Researcher: The target is a DUF2769 domain-containing protein from Methanomicrobiales, possibly just one domain of it: MDKFTEMREKMDKMPAEEKEQAMIKNRSMCICGECPTYSSCMKEKDELLYCLNGKSVCPAVMKGCICPTCPVTGMMGLGKAYYCARGSEQELRGK

The starting binder is a nanobody, numbered sequentially along its chain: QVQLVESGGGLVQAGGSLRLSCAASGATISTLSMTWFRQAPGKEREFVAAVLAGSGLTTYLPSVKGRFTISRDNAKNTVYLQMSSLKPEDTAVYYCGGYDPYRPSPDGWYIYWGQGTQVTVSS

A model of the two together, with the target as the first chain:
């Protein structure tokens, strides 16, 4: 079982309050706002954590990606790119 | 062909300091995002610190923030990890990695890895 699957299963078992605190922590570490692909639309909507939450509601033009340097993707063992344009890690895995 | 060579590891007492170096050849590091990872025996590789191409923004694993500093010397084509206030839990093999953030495919990253340098922190 890979690291992402283990962490997803752990989060699925969390009480709602603990899950909310985990997501707050993840937002504080998220660097999507520094990404070349992060647009003014995304900033105005305060979107972050595309790797976990899914693709942006804004049009996304792939101008570069910084996910390998992100503490969140590093801690979760994520290796895909352009989550903001394509969907979350779970969605890109096909489940 | 890009090569990354880590150096500067060793044995140090808790509370001590070390400076790791990652010398790159075959690519200009100013165009790459550079990352340090570490792996302790029996554990998965763990993100430690990164410096972004272009902006130079630095990011850190929360447990090392304030103790470790990543920096880049473009003239020497080298990335450093300055480690201070070292703890036994920092014991690991430290790896330098790099990628071009403007050329990644949608399905993955181009990641260059070094051979690693051992850091051992004794109590």
């Amino acid at each position: 079982m890979d690291k992402f699957t283990e962490m997803r299963e752990k989060m699925d078992k969390m009480p709602a309050e603990e899950k909310e605190q985990a997501m707050i922590k993840n937002r504080s570490m998220c660097i999507c706002g520094e990404c070349p692909t992060y647009s003014s639309c995304m900033k105005e909507k305060d979107e972050l954590l595309y790797c976990l939450n899914g693709k942006s509601v804004c049009p996304a033009v792939m101008k570069g990606c910084i996910c390998p340097t992100c503490p969140v993707t590093g801690m979760m063992g994520l290796g895909k790119a352009y989550y903001c344009a394509r969907g979350s890690e779970q969605e890109l895995r096909g489940k | 062909q890009v090569q990354l060579v880590e150096s500067g590891g060793g044995l140090v007492q808790a509370g001590g300091s070390l400076r790791l170096s990652c010398a790159a050849s075959g690519a200009t590091i100013s165009t790459l995002s550079m990352t340090w990872f570490r792996q302790a025996p029996g554990k998965e590789r763990e993100f430690v610190a990164a410096v972004l191409a272009g902006s130079g923004l630095t990011t850190y694993l929360p447990s090392v923030k304030g103790r470790f500093t990543i920096s880049r010397d473009n003239a020497k084509n080298t990335v450093y990890l300055q480690m201070s206030s070292l703890k036994p839990e920092d014991t690991a093999v430290y790896y330098c990695g790099g990628y071009d953030p403007y050329r990644p495919s949608p399905d993955g990253w181009y990641i260059y890895w070094g051979q690693g340098t051992q850091v051992t922190v004794s109590s």

How does it sit on the target?

Modeller: The prediction gives it no reliable placement. All the structures and effects on binding we discuss come from computation rather than experiment. Each trial is compared with the parent, the best design so far, which stays unchanged unless I name a successor.

Researcher: Trial 1 makes two swaps in the binder's CDR3, P104M and Y110I. What happens?

Modeller: With the start unplaced, neither Pro104 nor Tyr110 has contacts to describe. The pair is predicted to improve binding greatly and becomes the parent. Met104 lies against the target's Cys65 and Pro68, while Ile110 finds no consistent partner. A flexible, nonpolar methionine plausibly suits that patch, though either swap could contribute.

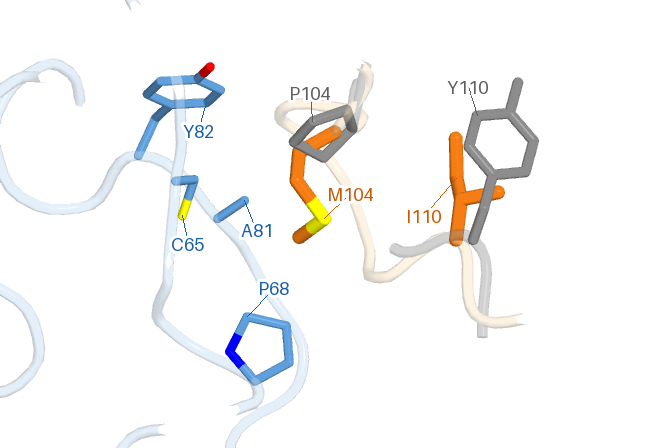
P104M and Y110I near target Cys65, Pro68, Ala81 and Tyr82, with old side chains gray, new ones orange and target residues blue. The close-ups each come from a single predicted structure, whose polar contacts are dashed; the text counts only contacts that most of the models share.

Researcher: What about L57Y with Y99R in trial 2?

Modeller: Leu57, in CDR2, rests on the target's Glu34. Tyr99, in CDR3, hydrogen-bonds to the target's Cys65 backbone and covers Pro68 and Thr69. The variant ranks far worse and has no dependable pose. Extra bulk at 57 or a charge replacing the ring at 99 could be responsible.

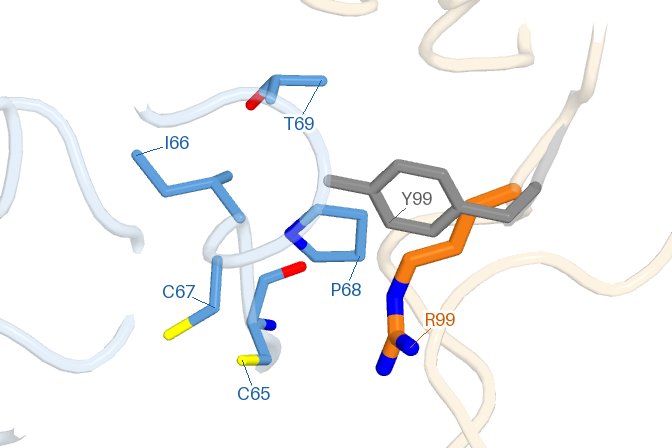
Y99R overlaid on the parent's pose, with target residues Cys65 through Thr69.

Researcher: Trial 3 combines A53R in CDR2 with I111H in CDR3.

Modeller: Ala53 has no regular contact, and Ile111 only grazes the target's Pro68. The modelled interaction gets stronger, making this the new parent. Neither new residue touches the target consistently. The binder's Tyr102 even leaves target Lys63, and its Trp109 loses hydrogen bonding to target Gly79, so the contacts don't explain the gain.

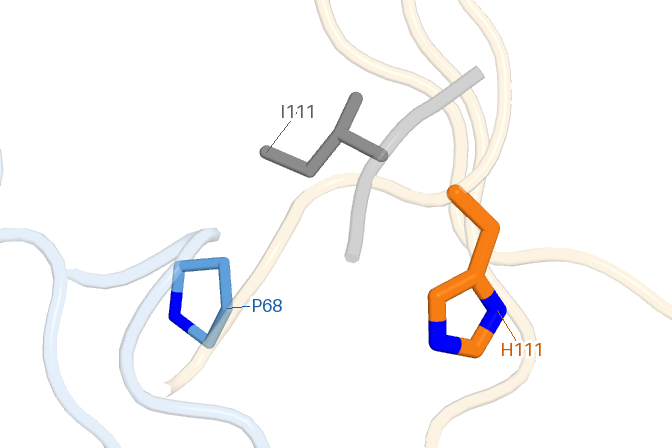
I111H beside the target's Pro68.

Researcher: And A50L with Y102I, in trial 4?

Modeller: Ala50, in CDR2, sits against the target's Thr69, and Tyr102, in CDR3, against its Pro36. The pair is computed to be strongly unfavorable, leaving the binder's placement uncertain. Leucine may crowd a space that fits alanine, or isoleucine may be a poor substitute for a ring against proline.

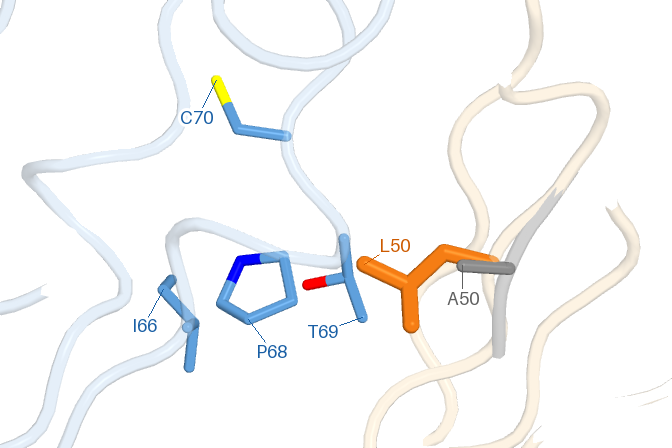
A50L overlaid on the parent's pose, near target Ile66, Pro68, Thr69 and Cys70.

Researcher: Trial 5 pairs Y99F with M104P. How does that compare?

Modeller: Tyr99 has its hydrogen bond to target Cys65 and its packing on Pro68 and Thr69, while Met104 spans target Cys65, Pro68 and Tyr82. This is expected to be a weaker binder. Phe99 lies on target Ile66, Pro68 and Thr69 but has no hydroxyl for the hydrogen bond, and Pro104 just brushes target Tyr82. The binder's Pro106 also loses its backbone bond with target Ala81 and its packing on Arg86. Both swaps remove contacts, so either might account for the decline.

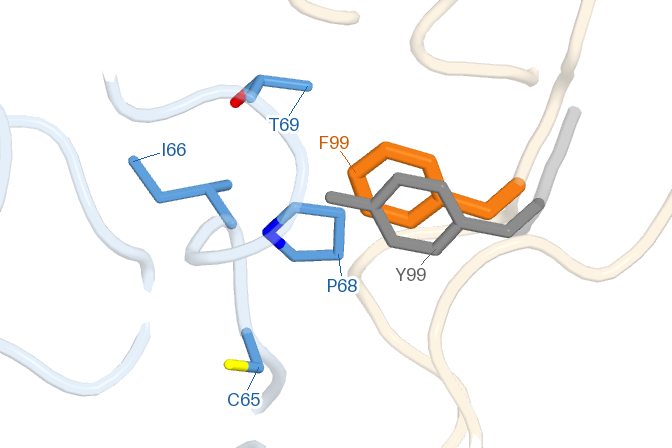
Y99F with target Cys65, Ile66, Pro68 and Thr69.

Researcher: What do L57E and Y99L do in trial 6?

Modeller: In this parent Leu57 touches the target's Ile31 and Glu34, and Tyr99 still engages its Cys65, Pro68 and Thr69. The swaps are predicted to impair binding severely, and no clear pose emerges. Glutamate would put a negative charge near target Glu34, while leucine lacks both tyrosine's ring and its hydroxyl. Either could hurt.

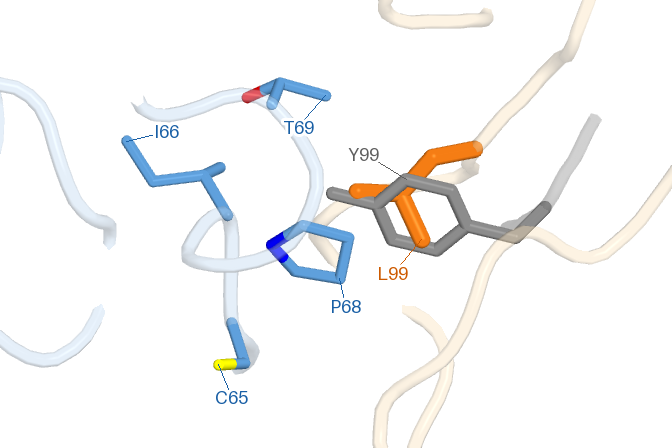
Y99L near target Cys65, Ile66, Pro68 and Thr69.

Researcher: Trial 7 takes L57Y together with G108P.

Modeller: Leu57 lies on the target's Ile31 and Glu34, and Gly108, in CDR3, skims its Gly79, Lys80 and Ala81. The design ranks much worse and cannot be placed reliably. Proline restricts the backbone far more than glycine and might distort the loop, but the tyrosine is also a suspect.

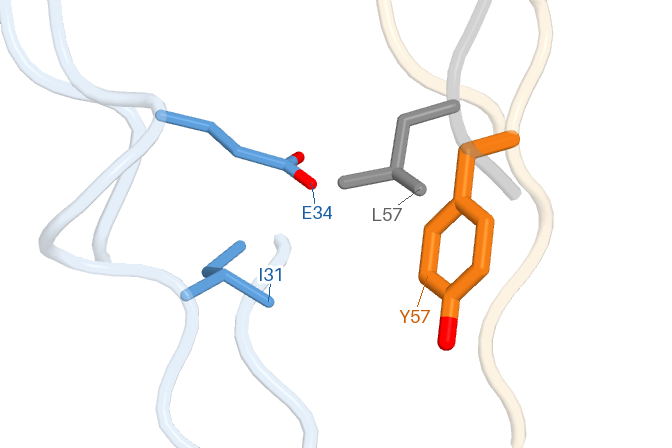
L57Y beside target Ile31 and Glu34.

Researcher: How do the CDR3 swaps P101L and P106R fare in trial 8?

Modeller: Pro101 shares a backbone hydrogen bond with the target's Cys65. Pro106 has one with target Ala81, and both packs on and hydrogen-bonds to target Arg86. The modelled interaction gets much weaker. Leu101 keeps its bond and adds target Gly64, but the binder's Tyr102 comes off target Pro36. Arg106 loses the Ala81 bond and, while holding on to Arg86, brings a like charge close to it. Repulsion is plausible, as is a looser loop without those prolines.

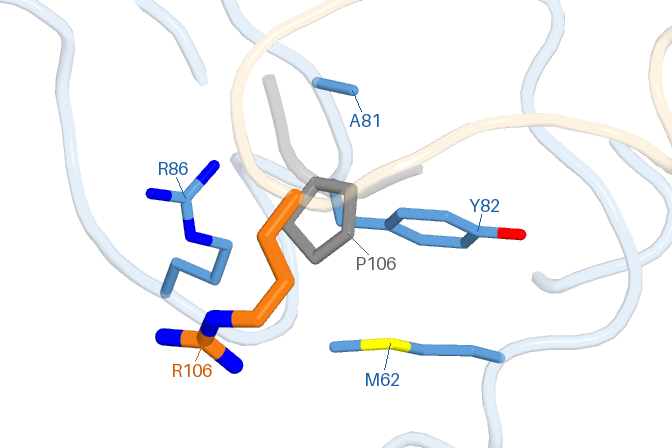
P106R with target Met62, Ala81, Tyr82 and Arg86.

Researcher: And P106E alone, in trial 9?

Modeller: It replaces the same proline against the target's Ala81 and Arg86. Predicted binding is essentially unchanged, and the parent stays. Glu106 packs against target Met62 and Arg86 and keeps the backbone bond to Arg86, though not to Ala81. The binder's Trp109 regains a hydrogen bond to target Gly79. Gains and losses may cancel, and no salt bridge appears despite the opposite charges.

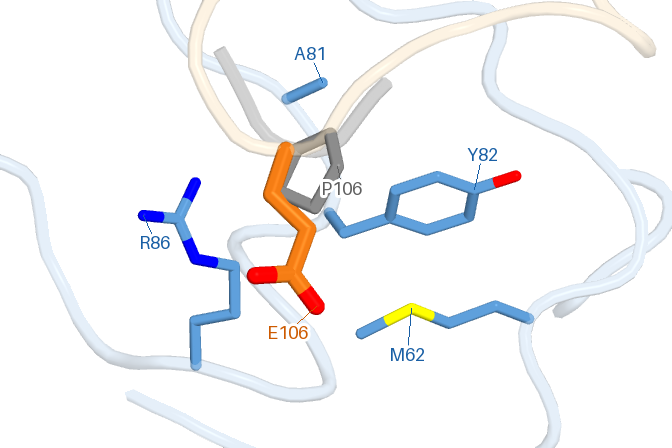
P106E with target Met62, Ala81, Tyr82 and Arg86.

Researcher: Trial 10 is G54K, in CDR2.

Modeller: Gly54 has no lasting contact with the target. The swap is computed to be favorable and is carried forward in the new parent. Lys54 has no steady partner either, but the binder's Leu61 now meets target Met75, and its Met104 backbone bonds to target Tyr82. Its Pro106 gains target Met62 while losing the Ala81 bond and the packing on Arg86. Any benefit looks indirect, perhaps through a change in how the binder settles.

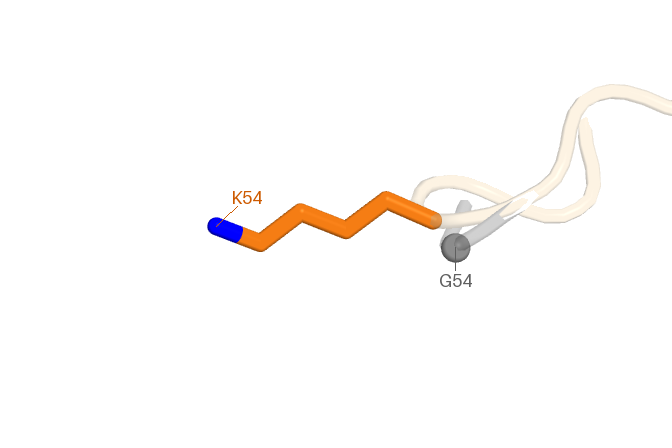
G54K, with no target residue near enough to be drawn.

Researcher: What does A50L do by itself in trial 11?

Modeller: Ala50 still rests on the target's Thr69. The variant is expected to be a far weaker binder, with no trustworthy pose. This swap alone can therefore disrupt the modelled complex, probably because there is little room beyond alanine's methyl group.

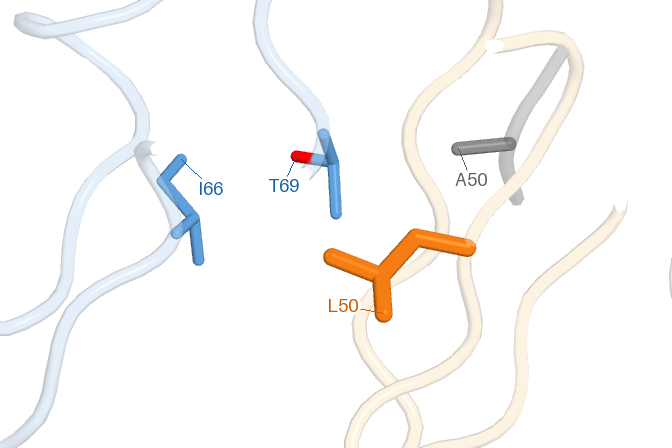
A50L near target Ile66 and Thr69.

Researcher: Trial 12 makes T35S in CDR1 along with Y102F.

Modeller: Thr35 lightly touches the target's Pro68 and Thr69, and Tyr102 lies on its Pro36. Together the swaps rank far worse. Ser35 loses steady contact, while Phe102 stays on Pro36. The binder's Trp109 slips off target Cys67 and Leu78, and its Leu61 off Met75, although its Phe47 gains target Pro71 and its Pro106 gains packing on Arg86. Removing a methyl and a hydroxyl seems to shift the wider fit, but I can't say which matters.

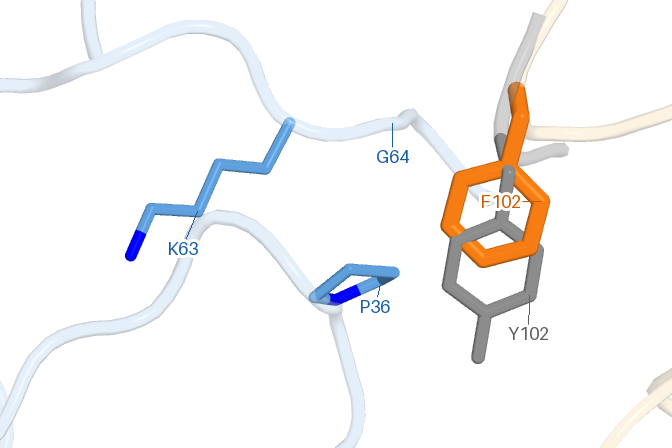
Y102F near target Pro36, Lys63 and Gly64.

Researcher: What about Y99W and S105A in trial 13?

Modeller: Tyr99 bonds to the target's Cys65 and covers Pro68 and Thr69, while its CDR3 neighbor Ser105 just reaches target Ala81 and Tyr82. The pair is predicted to impair binding sharply, and the pose becomes uncertain. Tryptophan may be too broad for tyrosine's place, though losing the serine hydroxyl could also matter.

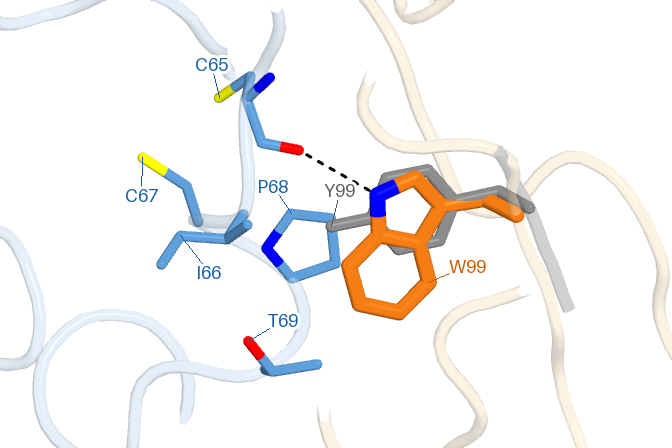
Y99W with target residues Cys65 through Thr69.

Researcher: Trial 14 is P106M.

Modeller: Pro106 now leans on the target's Met62, with a backbone hydrogen bond to its Arg86. The modelled interaction gets weaker. Met106 keeps those contacts, packs on target Tyr82 and Arg86, and restores the Ala81 bond, and the binder's Glu44 reaches target Asp2. However, Met104 loses its bond to target Tyr82, and Ile110 leaves target Pro68. Extra contacts at one position may come at the expense of the rest of the loop.

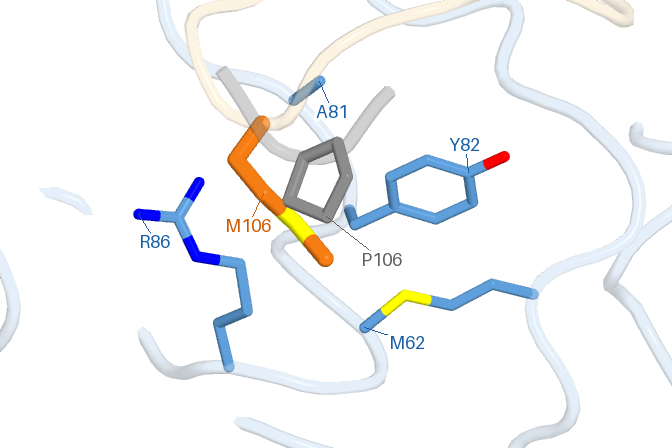
P106M with target Met62, Ala81, Tyr82 and Arg86.

Researcher: How does W109Y, also in CDR3, compare in trial 15?

Modeller: Trp109 spreads across the target's Cys67, Pro68, Leu78, Gly79 and Lys80. The swap is computed to be unfavorable. Tyr109 holds none of these steadily, and the binder's Tyr99 trades its Cys65 bond for bonds to target Ile66 and Thr69. The patch probably needs tryptophan's larger, more hydrophobic surface.

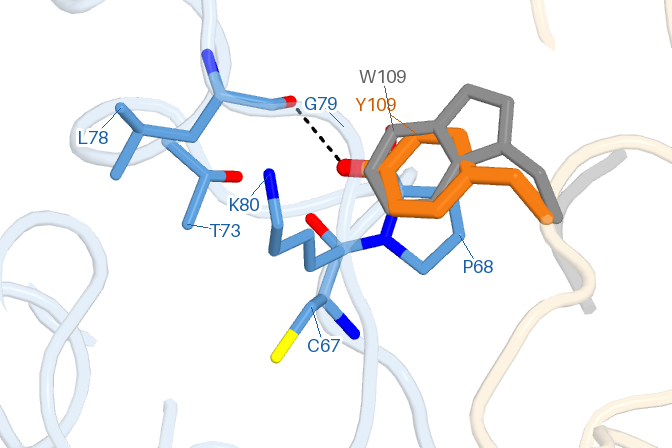
W109Y near target Cys67, Pro68, Thr73, Leu78, Gly79 and Lys80.

Researcher: And L57Y on its own, in trial 16?

Modeller: Leu57 bridges the target's Ile31 and Glu34. With tyrosine, the design is expected to bind much more weakly. Tyr57 keeps only Glu34. The binder's Leu52 also loses target Ile31, its Met104 loses target Ala81, and its Glu46 loses a salt bridge to target Lys3, despite new packing on target Pro71 and Arg86. The ring likely fits poorly beside Ile31, and may have contributed in trials 2 and 7.

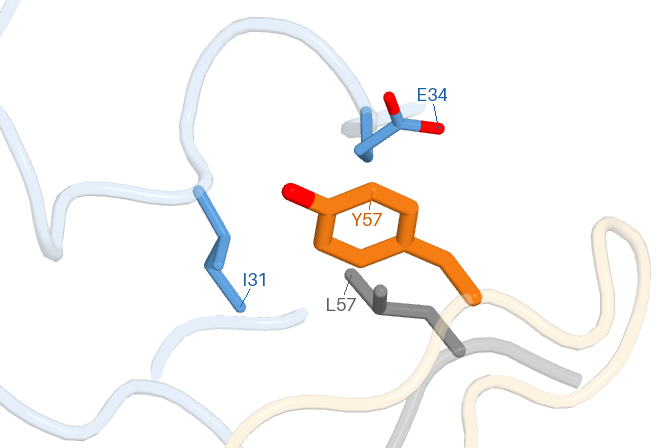
L57Y beside target Ile31 and Glu34.

Researcher: Trial 17 combines Y99L with M104P.

Modeller: Tyr99 engages the target's Cys65, Pro68 and Thr69. Met104 covers target Cys65, Pro68, Ala81 and Tyr82, with a backbone bond to Tyr82. The variant ranks far worse. Leu99 touches target Ile66 and Pro68 without a hydrogen bond, and Pro104 merely grazes Tyr82. The binder's Phe47 gains target Pro71, but its Leu52 leaves target Ile66 and Thr69, and its Leu57 leaves Ile31. The milder drop in trial 5 suggests that a ring at 99 helps, though the parents differ.

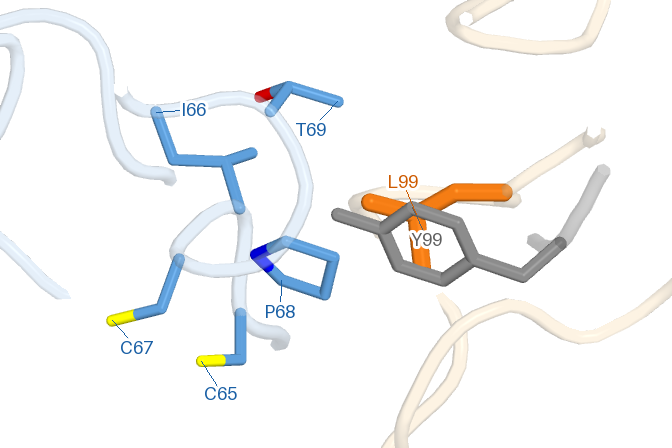
Y99L with target residues Cys65 through Thr69.

Researcher: What does I110F do in trial 18?

Modeller: Ile110 sits against the target's Pro68. Phenylalanine there is predicted to impair binding. It still touches Pro68, and the binder's Pro106 gains packing on target Arg86, but its Leu61 loses target Met75. The ring may nudge the binder aside, though the contacts give no clear explanation.

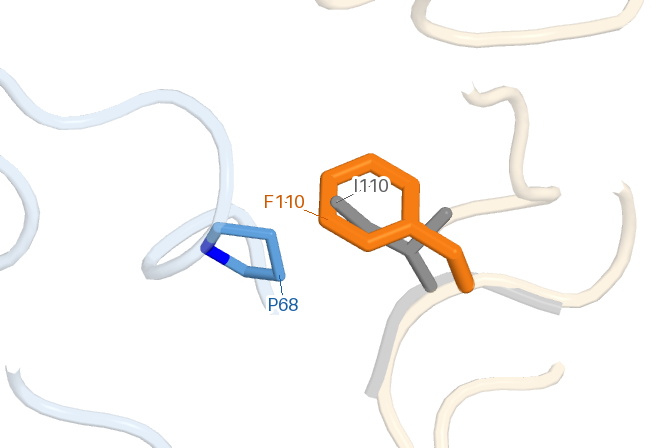
I110F beside the target's Pro68.

Researcher: Trial 19 pairs Y102H with D107Y, both in CDR3.

Modeller: Tyr102 rests on the target's Pro36, and Asp107 is in marginal contact with its Arg86. The combination is computed to be highly unfavorable. The binder adopts a different pose, with His102 lacking a steady partner and Tyr107 against target Glu47. Losing the packing on Pro36, or the negative charge near Arg86, could have undermined the earlier arrangement.

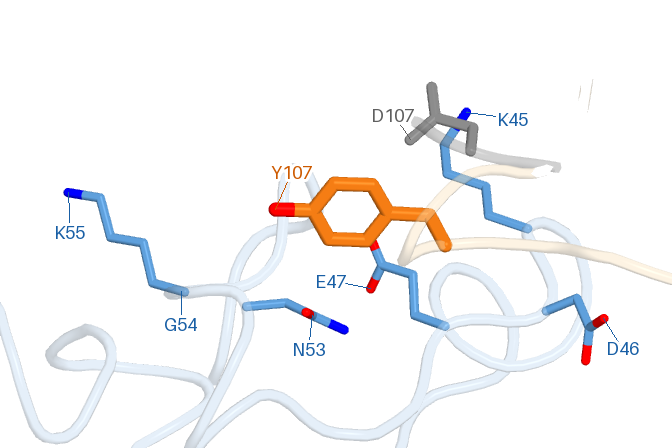
D107Y with the parent overlaid on the variant's pose, near target Lys45, Asp46, Glu47, Asn53, Gly54 and Lys55.

Researcher: Which design comes out best overall?

Modeller: The one from trial 10, carrying A53R, G54K, P104M, Y110I and I111H. It ranks far better than the start, and its interface is predicted with confidence. Its sequence is: QVQLVESGGGLVQAGGSLRLSCAASGATISTLSMTWFRQAPGKEREFVAAVLRKSGLTTYLPSVKGRFTISRDNAKNTVYLQMSSLKPEDTAVYYCGGYDPYRMSPDGWIHYWGQGTQVTVSS

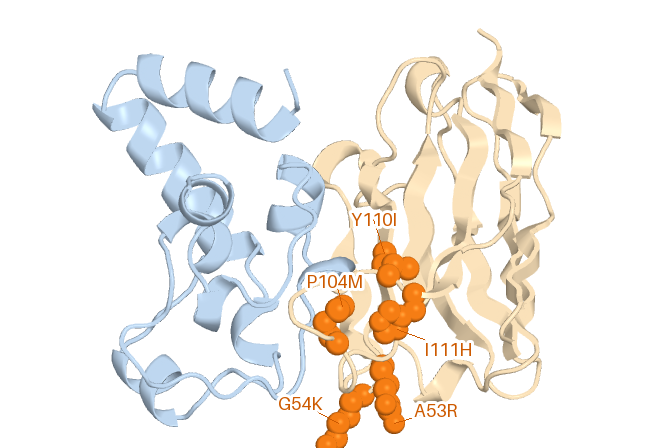
The whole final complex, with the target pale blue, the binder pale orange and side chains that differ from the start as orange spheres.

Researcher: So what does this target want from a binder?

Modeller: The predictions favor close, largely nonpolar packing around the target's Cys65 to Thr69, supported by backbone hydrogen bonds. In the binder's CDR3, that means tyrosine at 99 for its ring and hydroxyl, methionine at 104 reaching from target Cys65 to Tyr82, tryptophan at 109 covering target Cys67, Pro68 and Leu78 to Lys80, and isoleucine rather than phenylalanine at 110. Pro101 supplies a backbone bond and Tyr102 covers target Pro36, although 99, 101, 102 and 104 were only changed alongside other positions. At 106, proline and glutamate rank alike.

In CDR2, the predictions favor a small alanine at 50 against target Thr69, and leucine at 57 beside target Ile31, where the binder's Leu52 and Thr59 also pack. The framework contributes too, with Phe47 on target Thr69 and Gly74, Leu61 and Pro62 on target Met75, and Glu46 paired with target Lys3. Arg53, Lys54 and His111 came with predicted gains but have no steady contacts to explain them.

The clearest things to avoid in these models are extra bulk at 50, tyrosine at 57, a smaller ring at 109 and methionine at 106. More tentatively, avoid replacing Tyr99, returning proline to 104, or placing like charges beside the target's Glu34 or Arg86.